# Reading a minibinder interface, one mutation at a time

The starting design is a 93-residue minibinder set against a nucleotidyltransferase domain-containing protein from Thermosulfurimonas.

Target sequence: MVAPREIQNVEDLREFLRRFVLGRRVRIYLFGSRARGDSTETSDVDLALEGPPEEVRRLLVELSEICEESCLPQKVDLVDLNLVEESFRQRVRKEGILWAP

Starting design: PEITEEELRRHVREAVRRVRRRLGEGYSNDEFAEAVYEDLLRAGVITEGGPWWVFVTRRGSLVVARIPESESQRPLFVRVPLREVEAEEAAEQ

Computed backbone of the complex, before any changes:
């Protein structure tokens, strides 16, 4: 039995996310300080989800529960790109790093 | 044929009922989740060949999920609030 506790660092999280979105019409972007390259090891992990509204809303709930049960030391911030202002959405698309798929 | 999330949810609810009757009380969340995993295996609902996660959340739900390892596997994510099953059983008394 594999448990969310196997997610112990940022690299584990990225690998998990690539698997987690298989078969779904959702993209996940890293943004914020880690995407800009001015983060520290303890910086939050800022993730933005793009896709059909109901699918994104569902994945946000699922991801939140998985991250809560993980062994990640960092806080994971999840953003629904359907609910943000257009300027923010465009910045994520331009400056973010596509993490999943 | 591939099991749907609706079908999986029904099986998971039944597994939760069976495990609750067998274990009673005094077990950890990890022990409960492991027992559900083994129950679903014995029932033929899940297989050892897939990467299955079975865990109890801090909010008191039992989750059964398939986290795909390839594009040929579909993701599955089922959440069963344990208090909901408990309430259903109490109502049947």
């Amino acid at each position: 039995m594999v448990a969310p506790r196997e997610i112990q660092n940022v690299e584990d999280l990225r690998e998990f996310l690539r698997r987690f979105v298989l078969g779904r019409r959702v993209r996940i972007y890293l943004f914020g300080s880690r995407a800009r390259g001015d983060s520290t090891e303890t910086s939050d992990v800022d993730l933005a989800l793009e896709g059909p509204p109901e699918e994104v809303r569902r994945l946000l709930v699922e991801l939140s529960e998985i991250c809560e049960e993980s062994c990640l030391p960092q806080k994971v911030d999840l953003v629904d790109l359907n609910l943000v202002e257009e300027s923010f959405r465009q910045r994520v698309r331009k400056e973010g790093i596509l993490w999943a798929p | 044929p591939e099991i749907t999330e609706e079908e999986l949810r029904r099986h998971v609810r039944e597994a939760v009922r069976r495990v609750r009757r067998r274990l009673g009380e005094g077990y950890s969340n990890d022990e409960f989740a492991e027992a559900v995993y083994e129950d679903l295996l014995r029932a033929g609902v899940i297989t050892e060949g897939g990467p299955w996660w079975v865990f109890v959340t801090r909010r008191g739900s039992l989750v059964v999920a398939r986290i795909p390892e390839s594009e040929s596997q579909r993701p599955l994510f089922v959440r069963v609030p344990l208090r909901e099953v408990e309430a259903e059983e109490a109502a049947e008394q």

Nothing here is measured in a lab: the structures are computed, and each outcome comes from how a prediction model rates the interface.

The binder's first strand lies along the target's N-terminus. There, binder Trp53 packs against target Val2, Ala3, Pro4, Ile7 and Phe16, and hydrogen-bonds to the Val2 backbone. Binder Phe55 bridges target Pro4 and Glu69, while binder Tyr37 rests on target Met1. In a binder loop, Ile67 meets target Phe16, Arg19 and Phe20, and Pro68 and Pro75 meet target Leu22 and Arg24.

An acidic target helix supplies much of the remaining surface. Binder Phe77 lies on its Glu62 and Ile66, and binder Arg58, Arg59 and Arg79 pair with its Glu69, Glu68 and Glu65, respectively. Further salt bridges join binder Glu5 to target Arg58 and binder Asp30 to target Arg5.

Each trial mutates the binder and is compared with the working design, the best one found up to that point.

## Trial 1: T57K

T57K is a far poorer predicted binder than the starting design. Binder Thr57, in the first strand, only grazes target Glu65 and Glu69. Lysine packs on Glu65 and forms a salt bridge with it, and binder Phe77 also reaches that glutamate, while binder Arg58 stops packing on target Glu68. The contacts do not explain so large a drop, though a long, charged side chain may be hard to accommodate here.

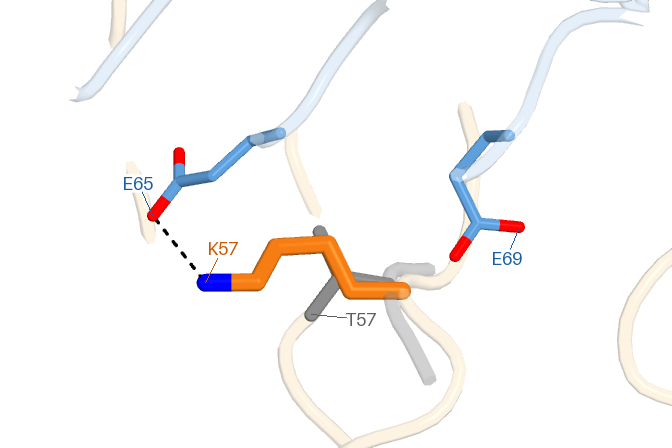
T57K beside target Glu65 and Glu69, with the old side chain in gray, the new one in orange and target residues in blue. Throughout, dashed lines are the polar contacts of just the one model drawn; a bond that most other predictions lack is treated as absent in the text.

## Trial 2: Y37F

Y37F scores about level with the working design. In the binder's second helix, phenylalanine packs on target Met1 just as tyrosine does, suggesting that the hydroxyl adds little. The working design keeps Tyr37.

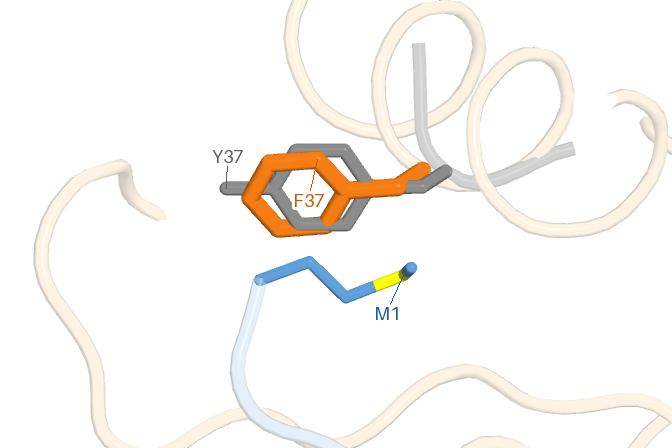
Y37F with target Met1.

## Trial 3: F55M

With F55M, the binder is predicted to bind much more weakly. Methionine still touches target Pro4 and Glu69. Nearby, binder Val54 gains a backbone hydrogen bond with target Met1 and binder Thr57 packs on target Glu65, but binder Trp53 loses both its packing and its hydrogen bond at target Val2. A flexible chain is probably a poor substitute for a flat, rigid ring against the proline.

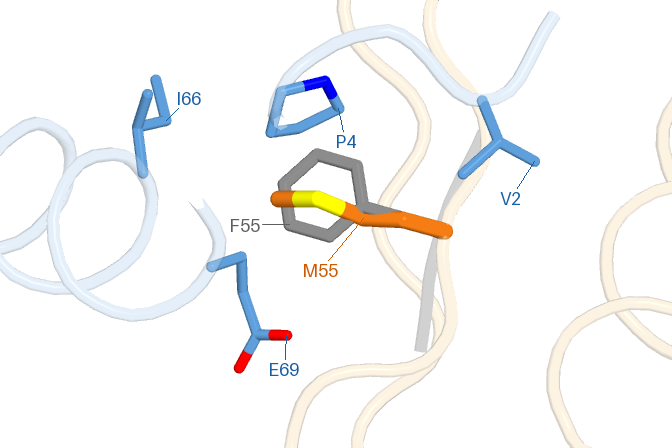
F55M among target Val2, Pro4, Ile66 and Glu69.

## Trial 4: T57D

T57D scores below the working design. Aspartate packs on target Glu69 but brings a negative charge close to target Glu65, and binder Pro75 picks up target Phe20. Repulsion plausibly contributes, yet lysine fared worse still, so this site seems to prefer a small, neutral residue to either charge.

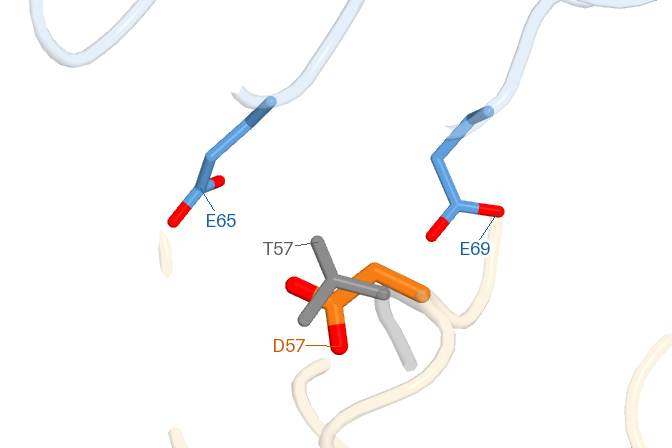
T57D next to target Glu65 and Glu69.

## Trial 5: V63L

V63L makes a poorer predicted binder. In the binder's second strand, valine and leucine alike make only marginal contact with target Glu65, and binder Arg58 loses its packing on target Glu68. The interface offers little explanation, although β-branched valine generally suits a strand better.

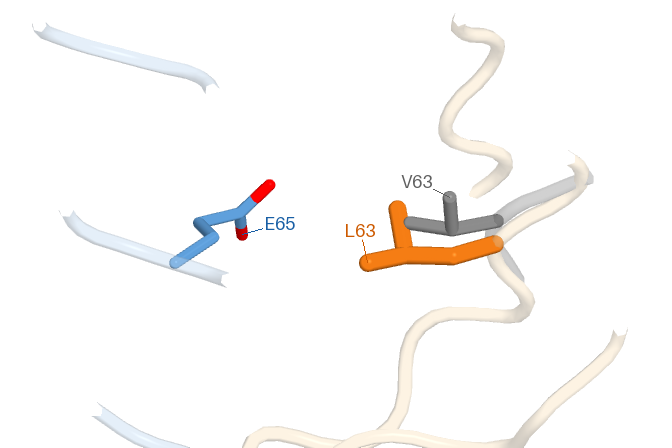
V63L near target Glu65.

## Trial 6: R79H

R79H leaves predicted binding essentially unchanged. On the binder's third strand, a salt bridge with target Glu65 becomes a hydrogen bond from histidine. Target Val2 gains packing from binder Asp30 and loses its contacts with binder Trp53. A polar partner for Glu65 appears sufficient here, but Arg79 stays.

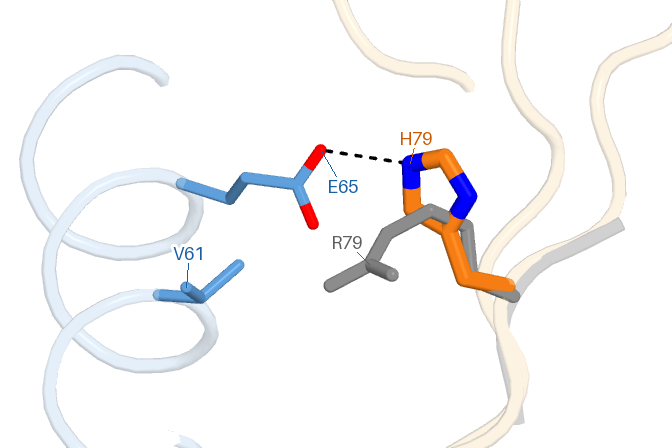
R79H with target Val61 and Glu65.

## Trial 7: R58N

The R58N variant is predicted to bind more weakly. From its loop, binder Arg58 packs on target Glu68, hydrogen-bonds to that residue's backbone, and makes both a salt bridge and a backbone hydrogen bond with target Glu69. Asparagine retains only that last bond. It is probably too small to cover this end of the helix, and it finds no replacement contacts.

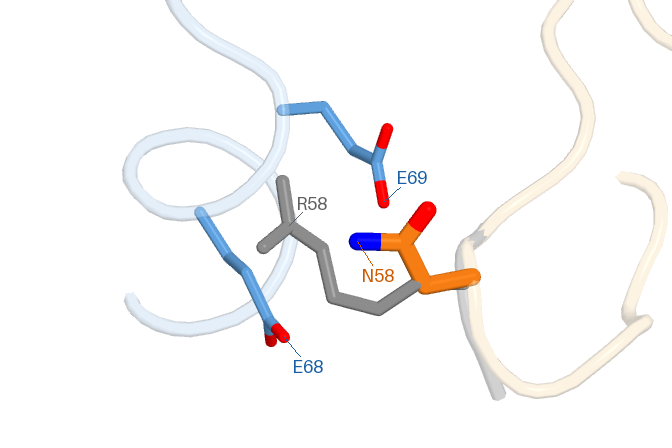
R58N alongside target Glu68 and Glu69.

## Trial 8: F55Y

F55Y is neither a better nor a poorer predicted binder. Tyrosine keeps the packing on target Pro4 and trades contact with Glu69 for a hydrogen bond to Glu65. Binder Thr57 also packs on that Glu65, while binder Trp53 loses target Ile7. Set beside methionine, this suggests that the aromatic ring is what matters. Phe55 is retained.

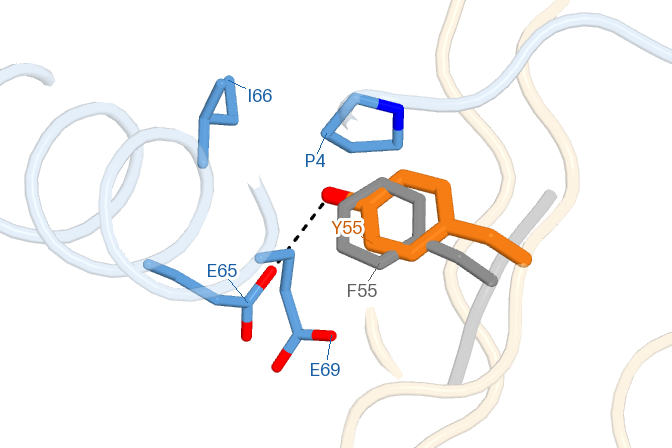
F55Y among target Pro4, Glu65, Ile66 and Glu69.

## Trial 9: W52Y

W52Y scores much the same as the working design. Binder Trp52, in the first strand, merely brushes target Met1 and Val2, and tyrosine brushes only Met1. Elsewhere, binder Pro75 gains target Phe20. With so little side-chain contact at stake, the choice of ring seems unimportant, and Trp52 stays.

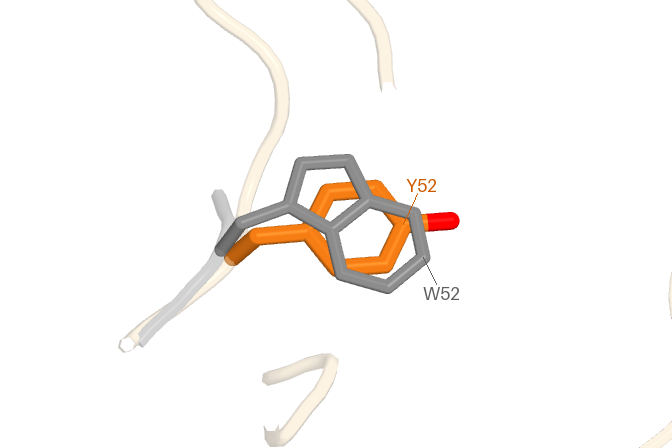
Close-up of W52Y, with no target residue near enough to be drawn.

## Trial 10: V54Y

Predicted binding holds steady with V54Y. Binder Val54 hardly reaches target Met1, whereas tyrosine packs on it. However, binder Tyr37 loses its own contact with that methionine, so one ring may simply be replacing another. The mutation is not kept.

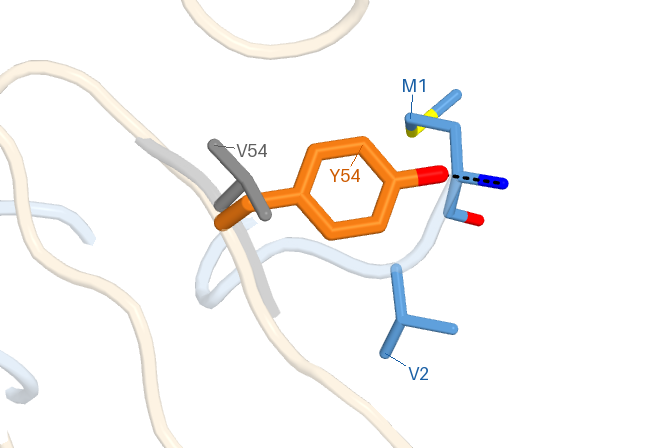
V54Y beside target Met1 and Val2.

## Trial 11: R58H

R58H scores on a par with the working design. The modelled pose shifts: histidine gives up arginine's salt bridge and its contacts with target Glu68, but hydrogen-bonds to target Glu6, packs on Ser70 and Cys71, and has a backbone bond with Glu69. Binder Trp52 and Val54 form backbone hydrogen bonds with target Val2, while binder Trp53 loses its bond there and binder Arg59 loses its salt bridge. The new contacts apparently offset the losses, and Arg58 remains in the binder.

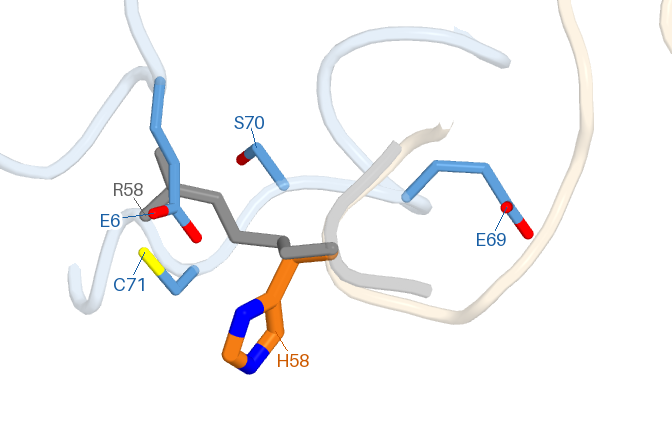
R58H with target Glu6, Glu69, Ser70 and Cys71, the old binder laid onto the new pose.

## Trial 12: E34V

E34V makes no real difference to predicted binding. In the binder's second helix, both side chains sit at the fringe of target Met1. Binder Trp53 loses its contacts with target Val2, so that loss, also seen with R79H, is unlikely to explain the F55M result by itself. Glu34 stays.

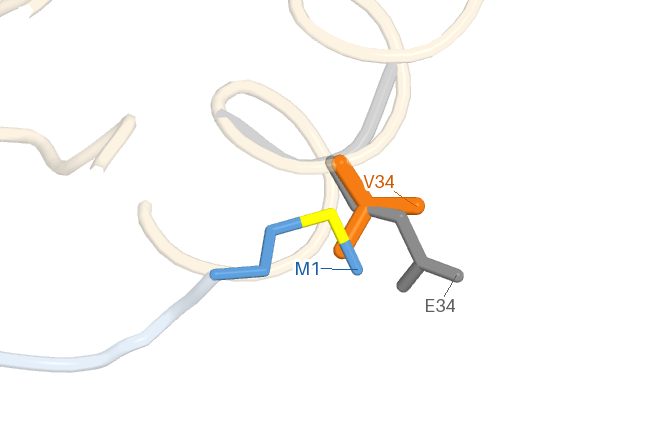
E34V near target Met1.

## Trial 13: F77Y

F77Y is a better predicted binder. The ring on the binder's third strand still packs on target Glu62 and Ile66, and the added hydroxyl hydrogen-bonds to target Glu65, although binder Trp53 loses its bond to the target Val2 backbone. Tyrosine likely suits this mixed surface because it serves a carboxylate without giving up nonpolar packing. The mutation enters the working design.

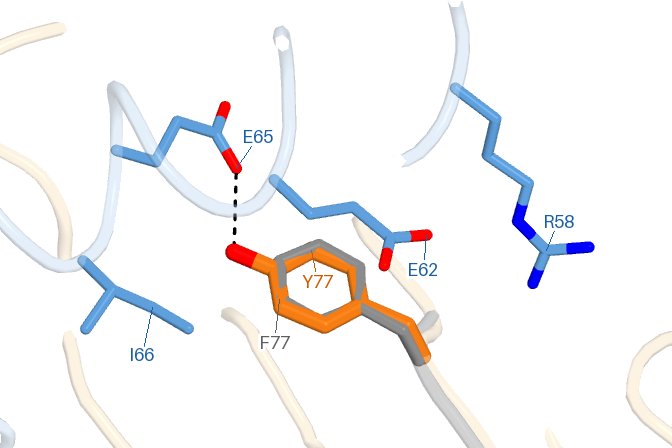
F77Y with target Arg58, Glu62, Glu65 and Ile66.

## Trial 14: P75A

P75A scores about the same as the new working design. At this loop position, proline packs on target Arg24, whereas alanine touches target Phe20. Binder Arg58 gains a salt bridge with target Glu68 and loses packing on Glu69. Binder Ile67 and Pro68 lose backbone hydrogen bonds that the working design now makes with target Arg19. The loop seems adaptable, and Pro75 is kept.

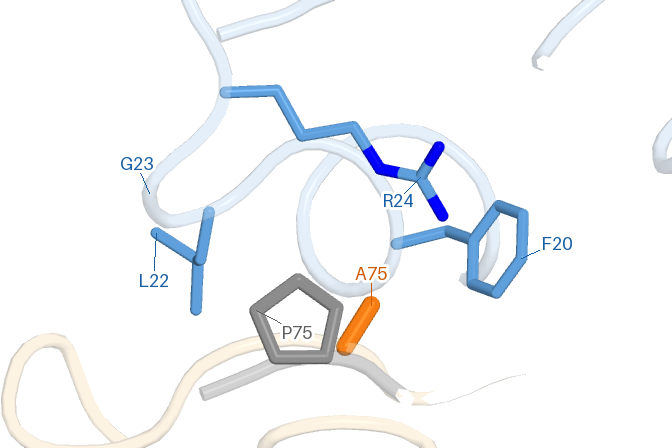
P75A near target Phe20, Leu22, Gly23 and Arg24.

## Trial 15: R58K

R58K is predicted to bind about as tightly as the working design. Lysine loses the salt bridge and the packing on target Glu68, but preserves both backbone hydrogen bonds and packs on target Glu69. Binder Val54, Thr57 and Tyr77 gain packing on target Met1, Glu65 and Phe20, respectively. Considered with histidine and asparagine, this suggests that side-chain contact around the helix end matters more than the salt bridge. The binder keeps Arg58.

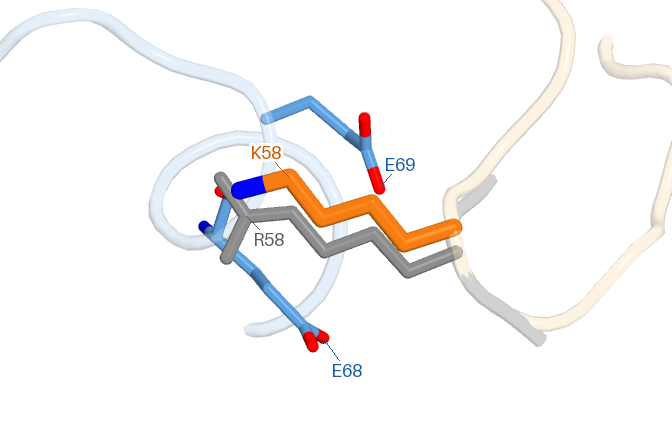
R58K alongside target Glu68 and Glu69.

## Trial 16: V54L

With V54L, the binder is predicted to bind more tightly. Where valine only skims target Met1 and Val2, leucine packs on Met1 and forms a backbone hydrogen bond with Val2. Binder Trp52 also bonds backbone to backbone with that valine, and binder Phe55 gains target Ile66, though the loop's backbone bonds to target Arg19 disappear. Unlike tyrosine, tried on the earlier design, leucine shares Met1 with binder Tyr37, which may help seat the target's N-terminus along the strand. V54L is carried forward.

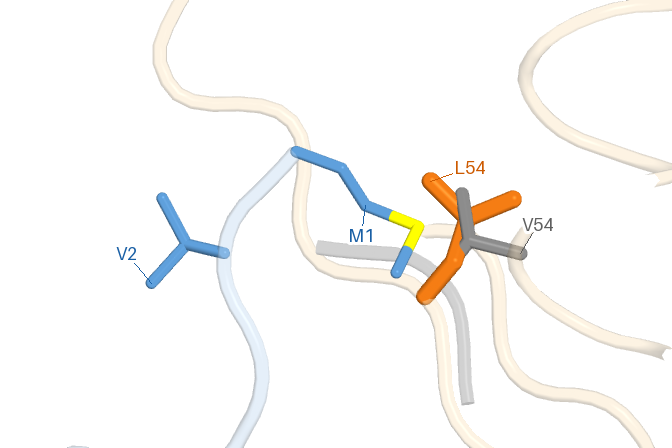
V54L beside target Met1 and Val2.

## Trial 17: Y37L

Y37L scores below the working design. Leucine scarcely reaches target Met1. Binder Trp52 and Leu54 lose their backbone bonds with target Val2, and binder Phe55 loses target Ile66. Since phenylalanine was tolerated earlier, an aromatic ring here probably helps hold the N-terminus in place. Tyr37 stays.

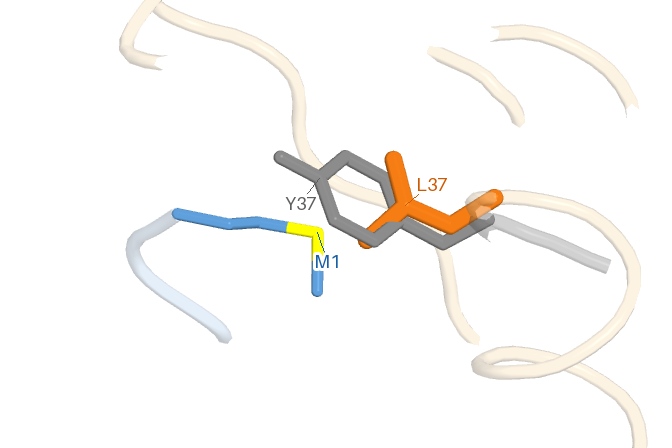
Y37L with target Met1.

## The resulting design

The best design overall carries V54L+F77Y. It is a better predicted binder than the start, and its interface is modelled with confidence.

Final sequence: PEITEEELRRHVREAVRRVRRRLGEGYSNDEFAEAVYEDLLRAGVITEGGPWWLFVTRRGSLVVARIPESESQRPLYVRVPLREVEAEEAAEQ

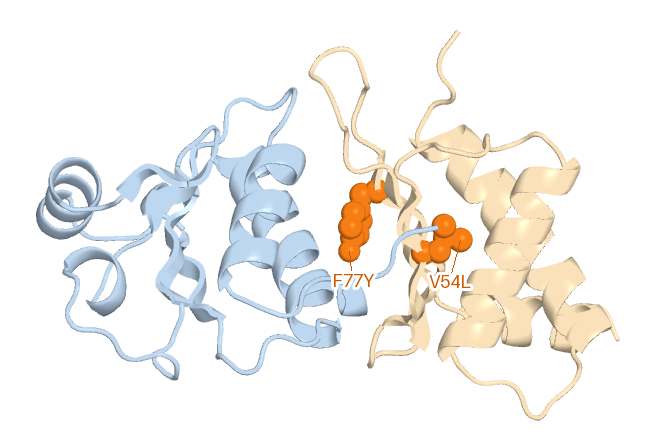
The whole final complex, with the target in pale blue, the binder in pale orange and side chains that differ from the start as orange spheres.

## What this target wants from a binder

At the target's N-terminus, the predictions favor nonpolar packing supported by backbone pairing: an aromatic ring at binder position 37 and leucine at 54 against Met1, and an aromatic ring at 55 against Pro4. Binder Trp53 and Ile67 cover the hydrophobic surface around target Phe16, though neither was varied.

Along the acidic helix, the predictions favor tyrosine at binder position 77, packing on target Ile66 while bonding to Glu65. Binder position 58 does best with a sizeable polar side chain (arginine, lysine or histidine), and 79 accepts arginine or histidine. Binder positions 34, 52 and 75 tolerate the substitutions tried.

The predictions argue against replacing the rings with leucine at binder position 37 or methionine at 55, shortening 58 to asparagine, or enlarging Val63 to leucine. They also disfavor either charge at binder position 57, even when it creates a salt bridge.